Side-chain replacements in an antibody Fv against a DUF5615 protein

The target was a DUF5615 domain-containing protein from Bacteroidota.

Target sequence: MIALLFDENIHNGIIRAIRLRNPEIDILRVQDTLLKGKPDEAVLEYALQNRRVLITHDLNSIPPLLTHMHSQGKEHHGVVFVPTSLPIGQVIDDLILFAITGEPEDLKNQALYLPL

Starting Fv, numbered sequentially along each chain: VH: QVQLQESGPGLVKPSETLSLTCTVSGGSVSSISYKWGWIRQPPGKGLEWIGSIIGTKLTKYNPSLKSRVTISVDTSKNQFSLKMNSMTAADTAVYYCAREDPLPDPETGGPPHMAFLYWGQGTLVTVSS VL: QSALTQPPSVSGAPGQRVAISCTGSSANIGEDSDFHWYQQLPRTAPKLLIYGNSNRASGVPDRFSGSQSGTSASLVITGLQPEDEADYFCQSYDFRNYSRVFGTGTKVTVL

Modelled complex:
């Protein structure tokens, strides 16, 4: 089962729905950590140290950052990119499926783009 | 270079189960960055996505086929497979395996685009009535 | 019915321009969706031609170009050549059925 770290811009309704349907999924929000307001690189470093996959809407700035980190030999624990155009019900279903069926290291240094 | 090759029977009797295998070389079937798909094409007709597997366990299916389709991975053989139950004459088609890749947008540097970059050669499956 | 409709055929003489439309059903195809195009030569597998509306896949000549507007897309071939005679399929995502969807296909004939 994969532990999730939700970026600040992810709609709280998604998080509430996942918690209601699957309370066993380990969910943390960036805004509930010392990372509140911190740059994306600091968020990714925290996610690596805590073995969490970052869930984000930031399809424009995070992919180049991952490429830059890779060129420096820096690691991350994986990122799931959620387009804002996806219906909220599909996002919830895909994230639950991902978290329940995956193993903690499955997405290390990789990216996954929704829809599944 | 990644290569995909379909294998399986070319003839299936009505009501029986189709079983196809895609052998992957030049890459790992367990890589979660890619989506491993099955797509079919009835003779002289268009393309239909059947379903995909991400990693070894994450499966998504075309809703019109979901009740009779299973896609699975065998990591030891670097293969992924299609099972389709209750075959009928309407299921006669060329079956392709394909990999959906995150492709860069060189103009914007923005989000990658997911498209089917690598395809197997296809295998014809005829359902004999 | 397919969510992506293409003309069954188009034709042109060598050196001419042909355009292939891919019309998305607004019930199924989102505004500003990604469209991809595949070329299928006779008795071969489809080959990725254009991805993300307008980006050419590796090795694809610059006479192929793609565009998107609303829920629809277009593939243009300029300087038409005999080897361009093939079937062409668009592909996008159906947000209603949570499914990859291919267009109905267009046969290009070089006269």
């Amino acid at each position: 089962m994969i532990a999730l770290l939700f970026d600040e811009n992810i709609h709280n309704g998604i998080i509430r729905a996942i918690r209601l349907r699957n309370p066993e999924i380990d969910i943390l929000r960036v805004q509930d950590t010392l990372l509140k307001g911190k740059p994306d690189e600091a968020v990714l470093e925290y996610a690596l140290q805590n073995r969490r996959v970052l869930i984000t809407h930031d399809l424009n700035s995070i992919p180049p950052l991952l490429t830059h980190m890779h060129s420096q030999g820096k690691e991350h624990h994986g990122v799931v990119f959620v387009p804002t155009s996806l219906p909220i019900g599909q996002v919830i279903d895909d994230l639950i499926l991902f978290a329940i069926t995956g193993e903690p290291e499955d997405l290390k240094n990789q990216a996954l783009y929704l829809p599944l | 270079q990644v290569q995909l090759q379909e294998s399986g029977p070319g003839l299936v009797k009505p009501s029986e189960t189709l079983s196809l295998t895609c052998t992957v070389s030049g890459g790992s079937v367990s890589s979660i960055s890619y989506k491993w798909g099955w797509i079919r094409q009835p003779p002289g007709k268009g393309l239909e996505w059947i379903g995909s597997i991400i990693g070894t366990k994450l499966t998504k299916y075309n809703p019109s086929l979901k009740s009779r389709v299973t896609i699975s991975v065998d990591t030891s053989k670097n293969q992924f497979s299609l099972k389709m139950n209750s075959m009928t004459a309407a299921d006669t088609a060329v079956y392709y395996c394909a990999r959906e890749d995150p492709l860069p947008d060189p103009e914007t540097g923005g989000p990658p685009h997911m498209a089917f970059l690598y395809w197997g050669q296809g295998t014809l499956v005829t359902v004999s009535s | 019915q397919s969510a992506l409709t293409q003309p069954p055929s188009v034709s042109g003489a060598p050196g001419q321009r042909v355009a292939i439309s891919c019309t998305g059903s607004s019930a199924n195809i989102g505004e500003d969706s990604d469209f991809h195009w595949y070329q299928q030569l006779p008795r071969t597998a489809p080959k990725l031609l254009i991805y993300g509306n307008s980006n050419r896949a590796s090795g694809v000549p610059d006479r192929f170009s793609g565009s998107q507007s609303g829920t629809s897309a277009s593939l243009v071939i300029t300087g038409l050549q005999p080897e361009d005679e093939a079937d062409y399929f668009c592909q996008s995502y159906d947000f209603r059925n949570y499914s990859r969807v291919f267009g109905t296909g267009t046969k290009v004939t070089v006269l």

All structures and binding effects described here came from computation rather than measurement.

The first variant, light F95L with light N97L, was predicted to improve binding. In CDR-L3, light F95 had rested against target L86, whereas the smaller leucine met neighboring P87, and light Y93 added packing against target Q90. Light position 97 had no stable contact either way. The leucine at 95 may have fitted this nonpolar loop better, but the replacements were not tested separately. Both entered the template, the best design so far, on which each new variant was built.

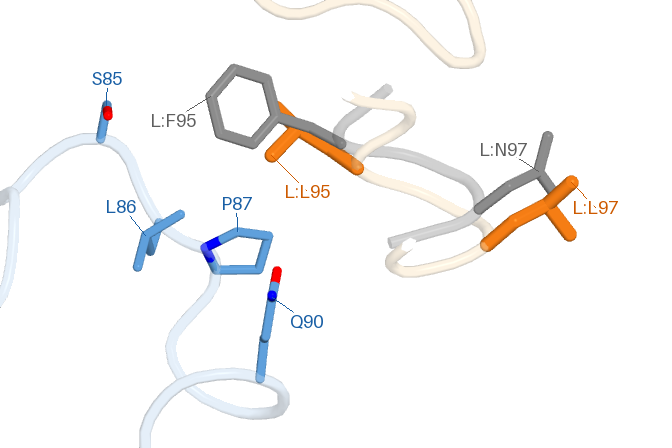
Light F95L and N97L near target L86, P87 and Q90, with old side chains gray, new ones orange and target residues blue. Only one of the repeated predictions is pictured each time, with dashes for its possible hydrogen bonds; a bond that most other predictions lack is treated as absent in the text.

Heavy K35F with light R100L was predicted to impair binding severely. Heavy K35 had donated hydrogen bonds to the backbone of target Y113 and P115, and light R100 to that of the terminal L116. Neither phenylalanine nor leucine can do this, which may explain the loss, although the variant gave no reliable structure to examine.

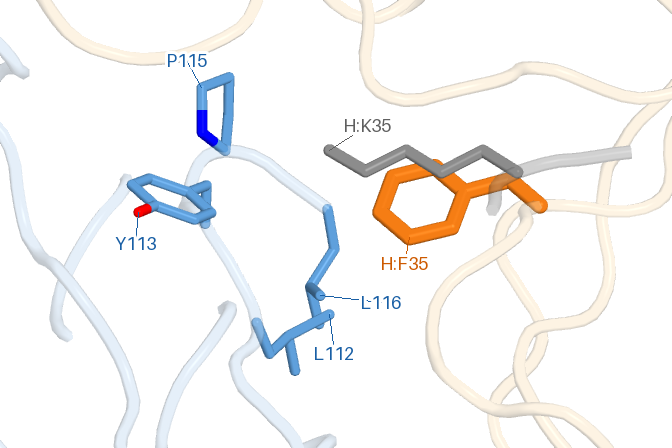
Heavy K35F beside target Y113, P115 and L116.

With heavy I32F, the Fv was more likely to bind, by the model. The CDR-H1 isoleucine had touched target L107 and Q110. Phenylalanine kept L107, reached F98 and D106, and made a backbone hydrogen bond with Q110. The larger ring probably covered this partly hydrophobic patch more fully, and it joined the template.

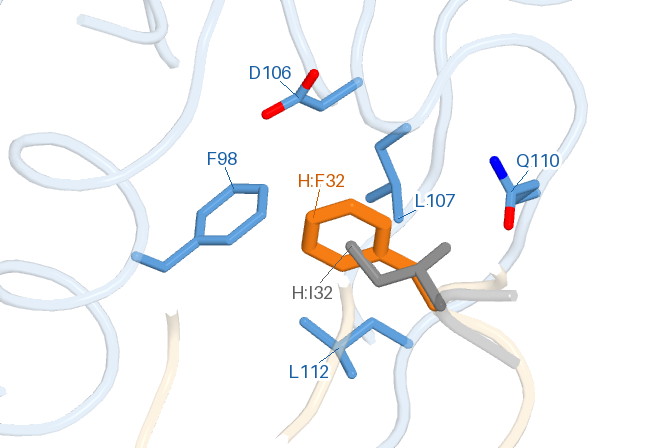
Heavy I32F among target F98, D106, L107 and Q110.

A sharp drop in binding was predicted for heavy S33L with heavy K57G. Heavy position 33 only grazed target Q110 and A111 as either serine or leucine. In CDR-H2, however, glycine gave up the lysine's packing on target T101 and its salt bridge with E103. That loss, perhaps with added loop flexibility, was the likelier cause.

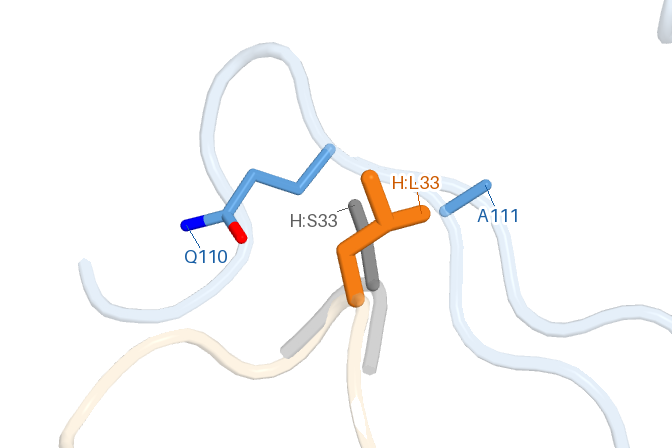
Heavy S33L next to target Q110 and A111.

Heavy L58Q was predicted to diminish binding. The leucine had lain against target F98 and T101. Glutamine touched L97, F98 and L116 and hydrogen-bonded to T101, while heavy F32 gained contact with target Q110 and L112. These additions apparently did not repay the cost of burying a polar amide among hydrophobic side chains, so leucine stayed.

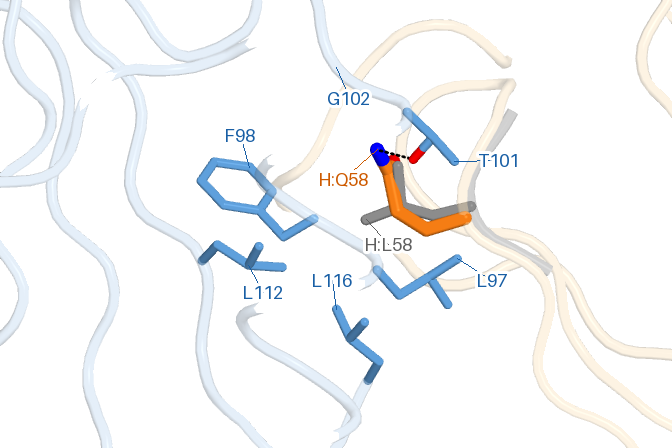
Heavy L58Q against target L97, F98, T101 and L116.

Heavy K60H made the Fv less likely to bind, by the model. The lysine had formed a salt bridge with target D94 and packed against L116. Histidine still touched L116 and hydrogen-bonded to its backbone, but the salt bridge disappeared, as did packing between heavy K35 and target L116. A shorter, mostly neutral side chain seemed a poor substitute for the charge.

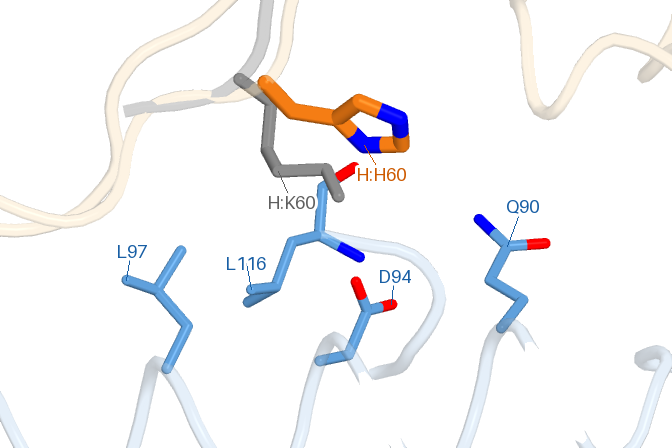
Heavy K60H near target D94 and L116.

Combining heavy F32D with light Y93T was predicted to impair binding greatly. No dependable structure emerged, so only the old contacts offered clues. Aspartate put a negative charge where the ring had met target F98, L107 and the acidic D106. Threonine removed a tyrosine that had hydrogen-bonded to target Q90 and leaned on P115. Either could have contributed.

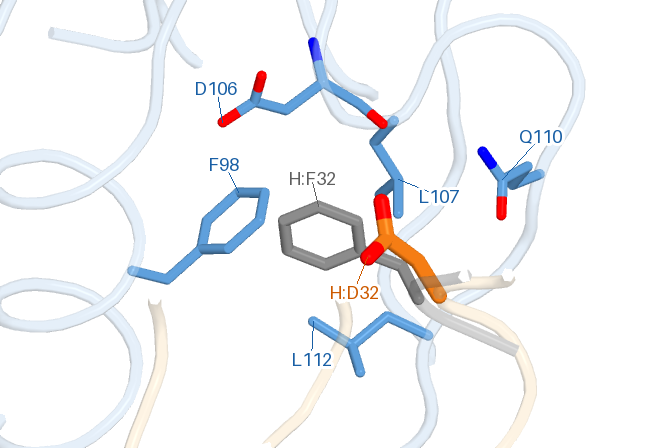
Heavy F32D beside target F98, D106 and L107.

Heavy I54V with heavy P102V was predicted to boost binding. Heavy I54 had packed on target L116, while the shorter valine merely brushed L112. In CDR-H3, heavy P102 had scarcely reached target Y113, and valine now packed against it. Heavy F32 gained contact with target Q110 and L112, and heavy K57 bonded to the T101 backbone, although heavy K35 lost its bond to P115. Closer nonpolar packing was a plausible reason, but credit could not be divided. Both replacements were carried forward.

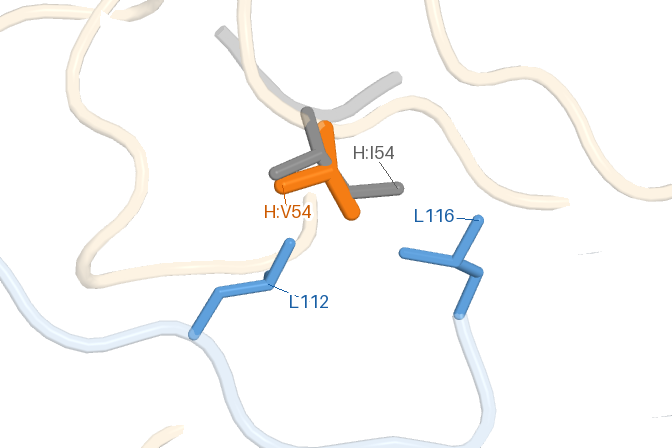
Heavy I54V near target L112 and L116.

The variant with heavy K60F and heavy P111W was far less likely to bind, by the model. Phenylalanine kept contact with target L116 but, like histidine, lacked the D94 salt bridge. Heavy P111 had rested on target L59 and N60; tryptophan left N60 and spread across L59, F81, V82, P83 and Y113. Heavy K57 also lost its hold on target T101. The bulky ring may have shifted the interface, compounding the loss of charge.

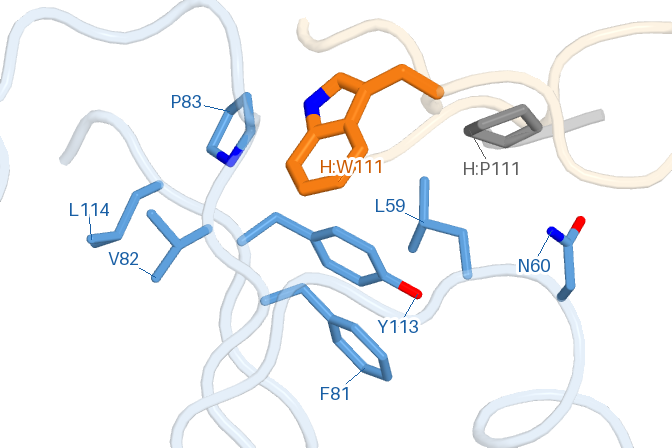
Heavy P111W among target L59, N60, F81, V82, P83 and Y113.

Light Y98S with light R100A was predicted to diminish binding substantially. The tyrosine had covered target P87, G89 and Q90 and bonded to the Q90 backbone, whereas serine only hydrogen-bonded to Q90. Alanine lost the arginine's bond to the target L116 backbone, and the backbone bond from heavy K35 moved from target Y113 to P115. The grip on the target's C-terminal end had probably loosened.

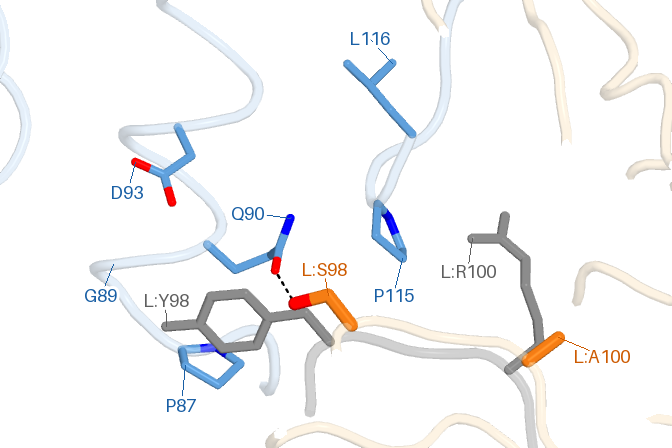
Light Y98S and R100A near target P87, G89, Q90 and L116.

Light Y98T alone left predicted binding essentially unchanged, and the template was kept. Threonine packed against target Q90 but gave up the tyrosine's other contacts. The ring therefore seemed dispensable, which pointed to light R100A as the costlier replacement in the preceding variant, though serine need not behave like threonine.

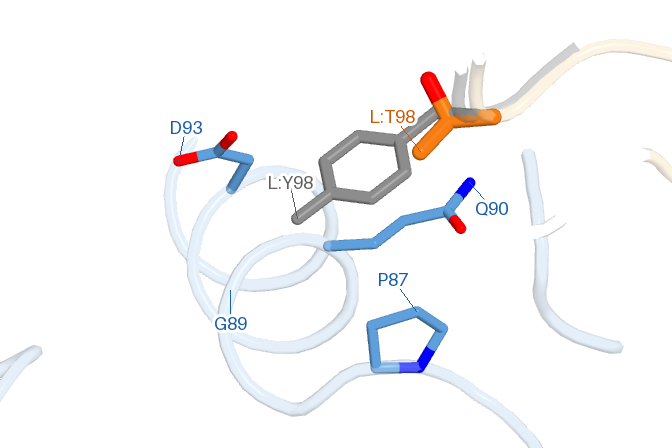
Light Y98T beside target P87, G89 and Q90.

Heavy G110K with light Y93L was about as likely to bind as the template, by the model. Heavy position 110 remained at the fringe of target N60. Light L93 kept the packing on target P115 but lost Q90, while heavy V54 gained packing on target L112. The tyrosine's hydrogen bond thus appeared nonessential here, provided nonpolar contact remained. Neither replacement was adopted.

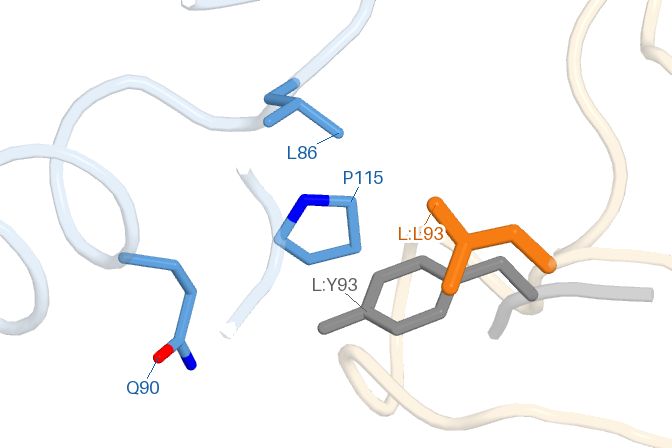
Light Y93L near target Q90 and P115.

For heavy L58Y with heavy P112G, the prediction was impaired binding. Tyrosine retained the leucine's contacts with target L97, F98 and L116, extended to T101 and G102, and hydrogen-bonded to D106 and the G102 backbone. Glycine, however, lost the proline's packing on target Y113, and adjacent heavy P111 slid from target L59 and N60 to P63. A more flexible CDR-H3 may have outweighed the new contacts, or tyrosine may itself have fitted poorly.

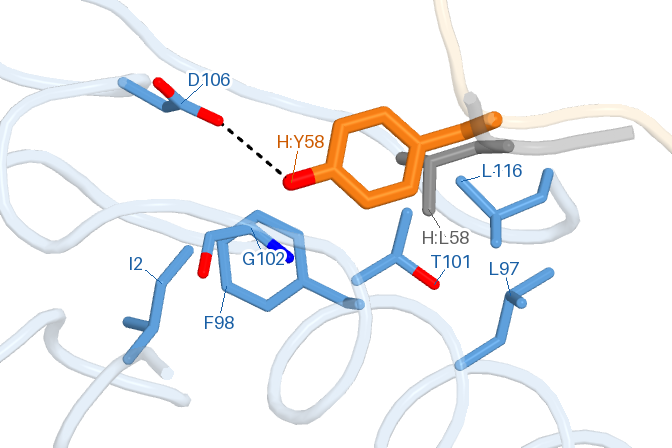
Heavy L58Y against target L97, F98, G102 and D106.

Heavy F32I with light Y98K was predicted to impair binding markedly. Isoleucine kept target L107 and Q110 but lost D106, L112 and the backbone hydrogen bond, undoing a replacement that had been favorable alone. Light K98 touched target Q90 and formed a salt bridge with D93, but left P87 and G89. The missing heavy-chain ring probably explained part of the loss; the lysine's own effect remained unknown.

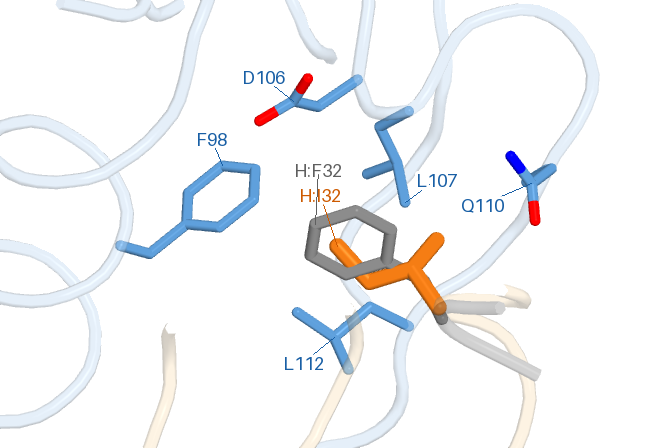
Heavy F32I among target D106, L107, Q110 and L112.

The best design carried heavy I32F, I54V and P102V with light F95L and N97L. It was predicted to bind far better than the starting Fv, and its interface was modelled with confidence.

Final Fv: VH: QVQLQESGPGLVKPSETLSLTCTVSGGSVSSFSYKWGWIRQPPGKGLEWIGSIVGTKLTKYNPSLKSRVTISVDTSKNQFSLKMNSMTAADTAVYYCAREDVLPDPETGGPPHMAFLYWGQGTLVTVSS VL: QSALTQPPSVSGAPGQRVAISCTGSSANIGEDSDFHWYQQLPRTAPKLLIYGNSNRASGVPDRFSGSQSGTSASLVITGLQPEDEADYFCQSYDLRLYSRVFGTGTKVTVL

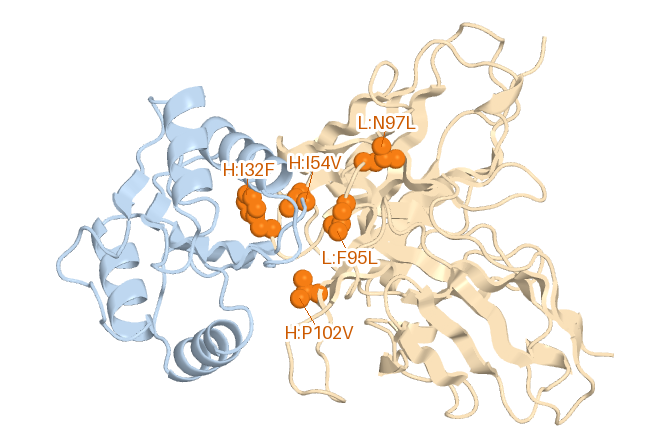
The final complex, with the target pale blue, the Fv pale orange and side chains that differ from the start as orange spheres.

Overall, the predictions favored hydrophobic packing alongside well-placed basic residues. Single replacements supported an aromatic ring at heavy 32 against target L107 and its neighbors, leucine at heavy 58 against L97 and F98, and lysine at heavy 60 opposite D94. Paired replacements suggested keeping heavy K35 and light R100 as donors to the target's C-terminal backbone, heavy K57 near T101, and compact nonpolar residues at heavy 102, 111 and 112 around Y113 and L59. Heavy V54 and light L95 belonged to favorable pairs, while light 93 and 98 tolerated leucine and threonine, respectively. The predictions argued against polar groups on the hydrophobic patches, removal of the basic anchors, and glycine or great bulk in place of the contacting CDR-H3 prolines, even when such changes added contacts.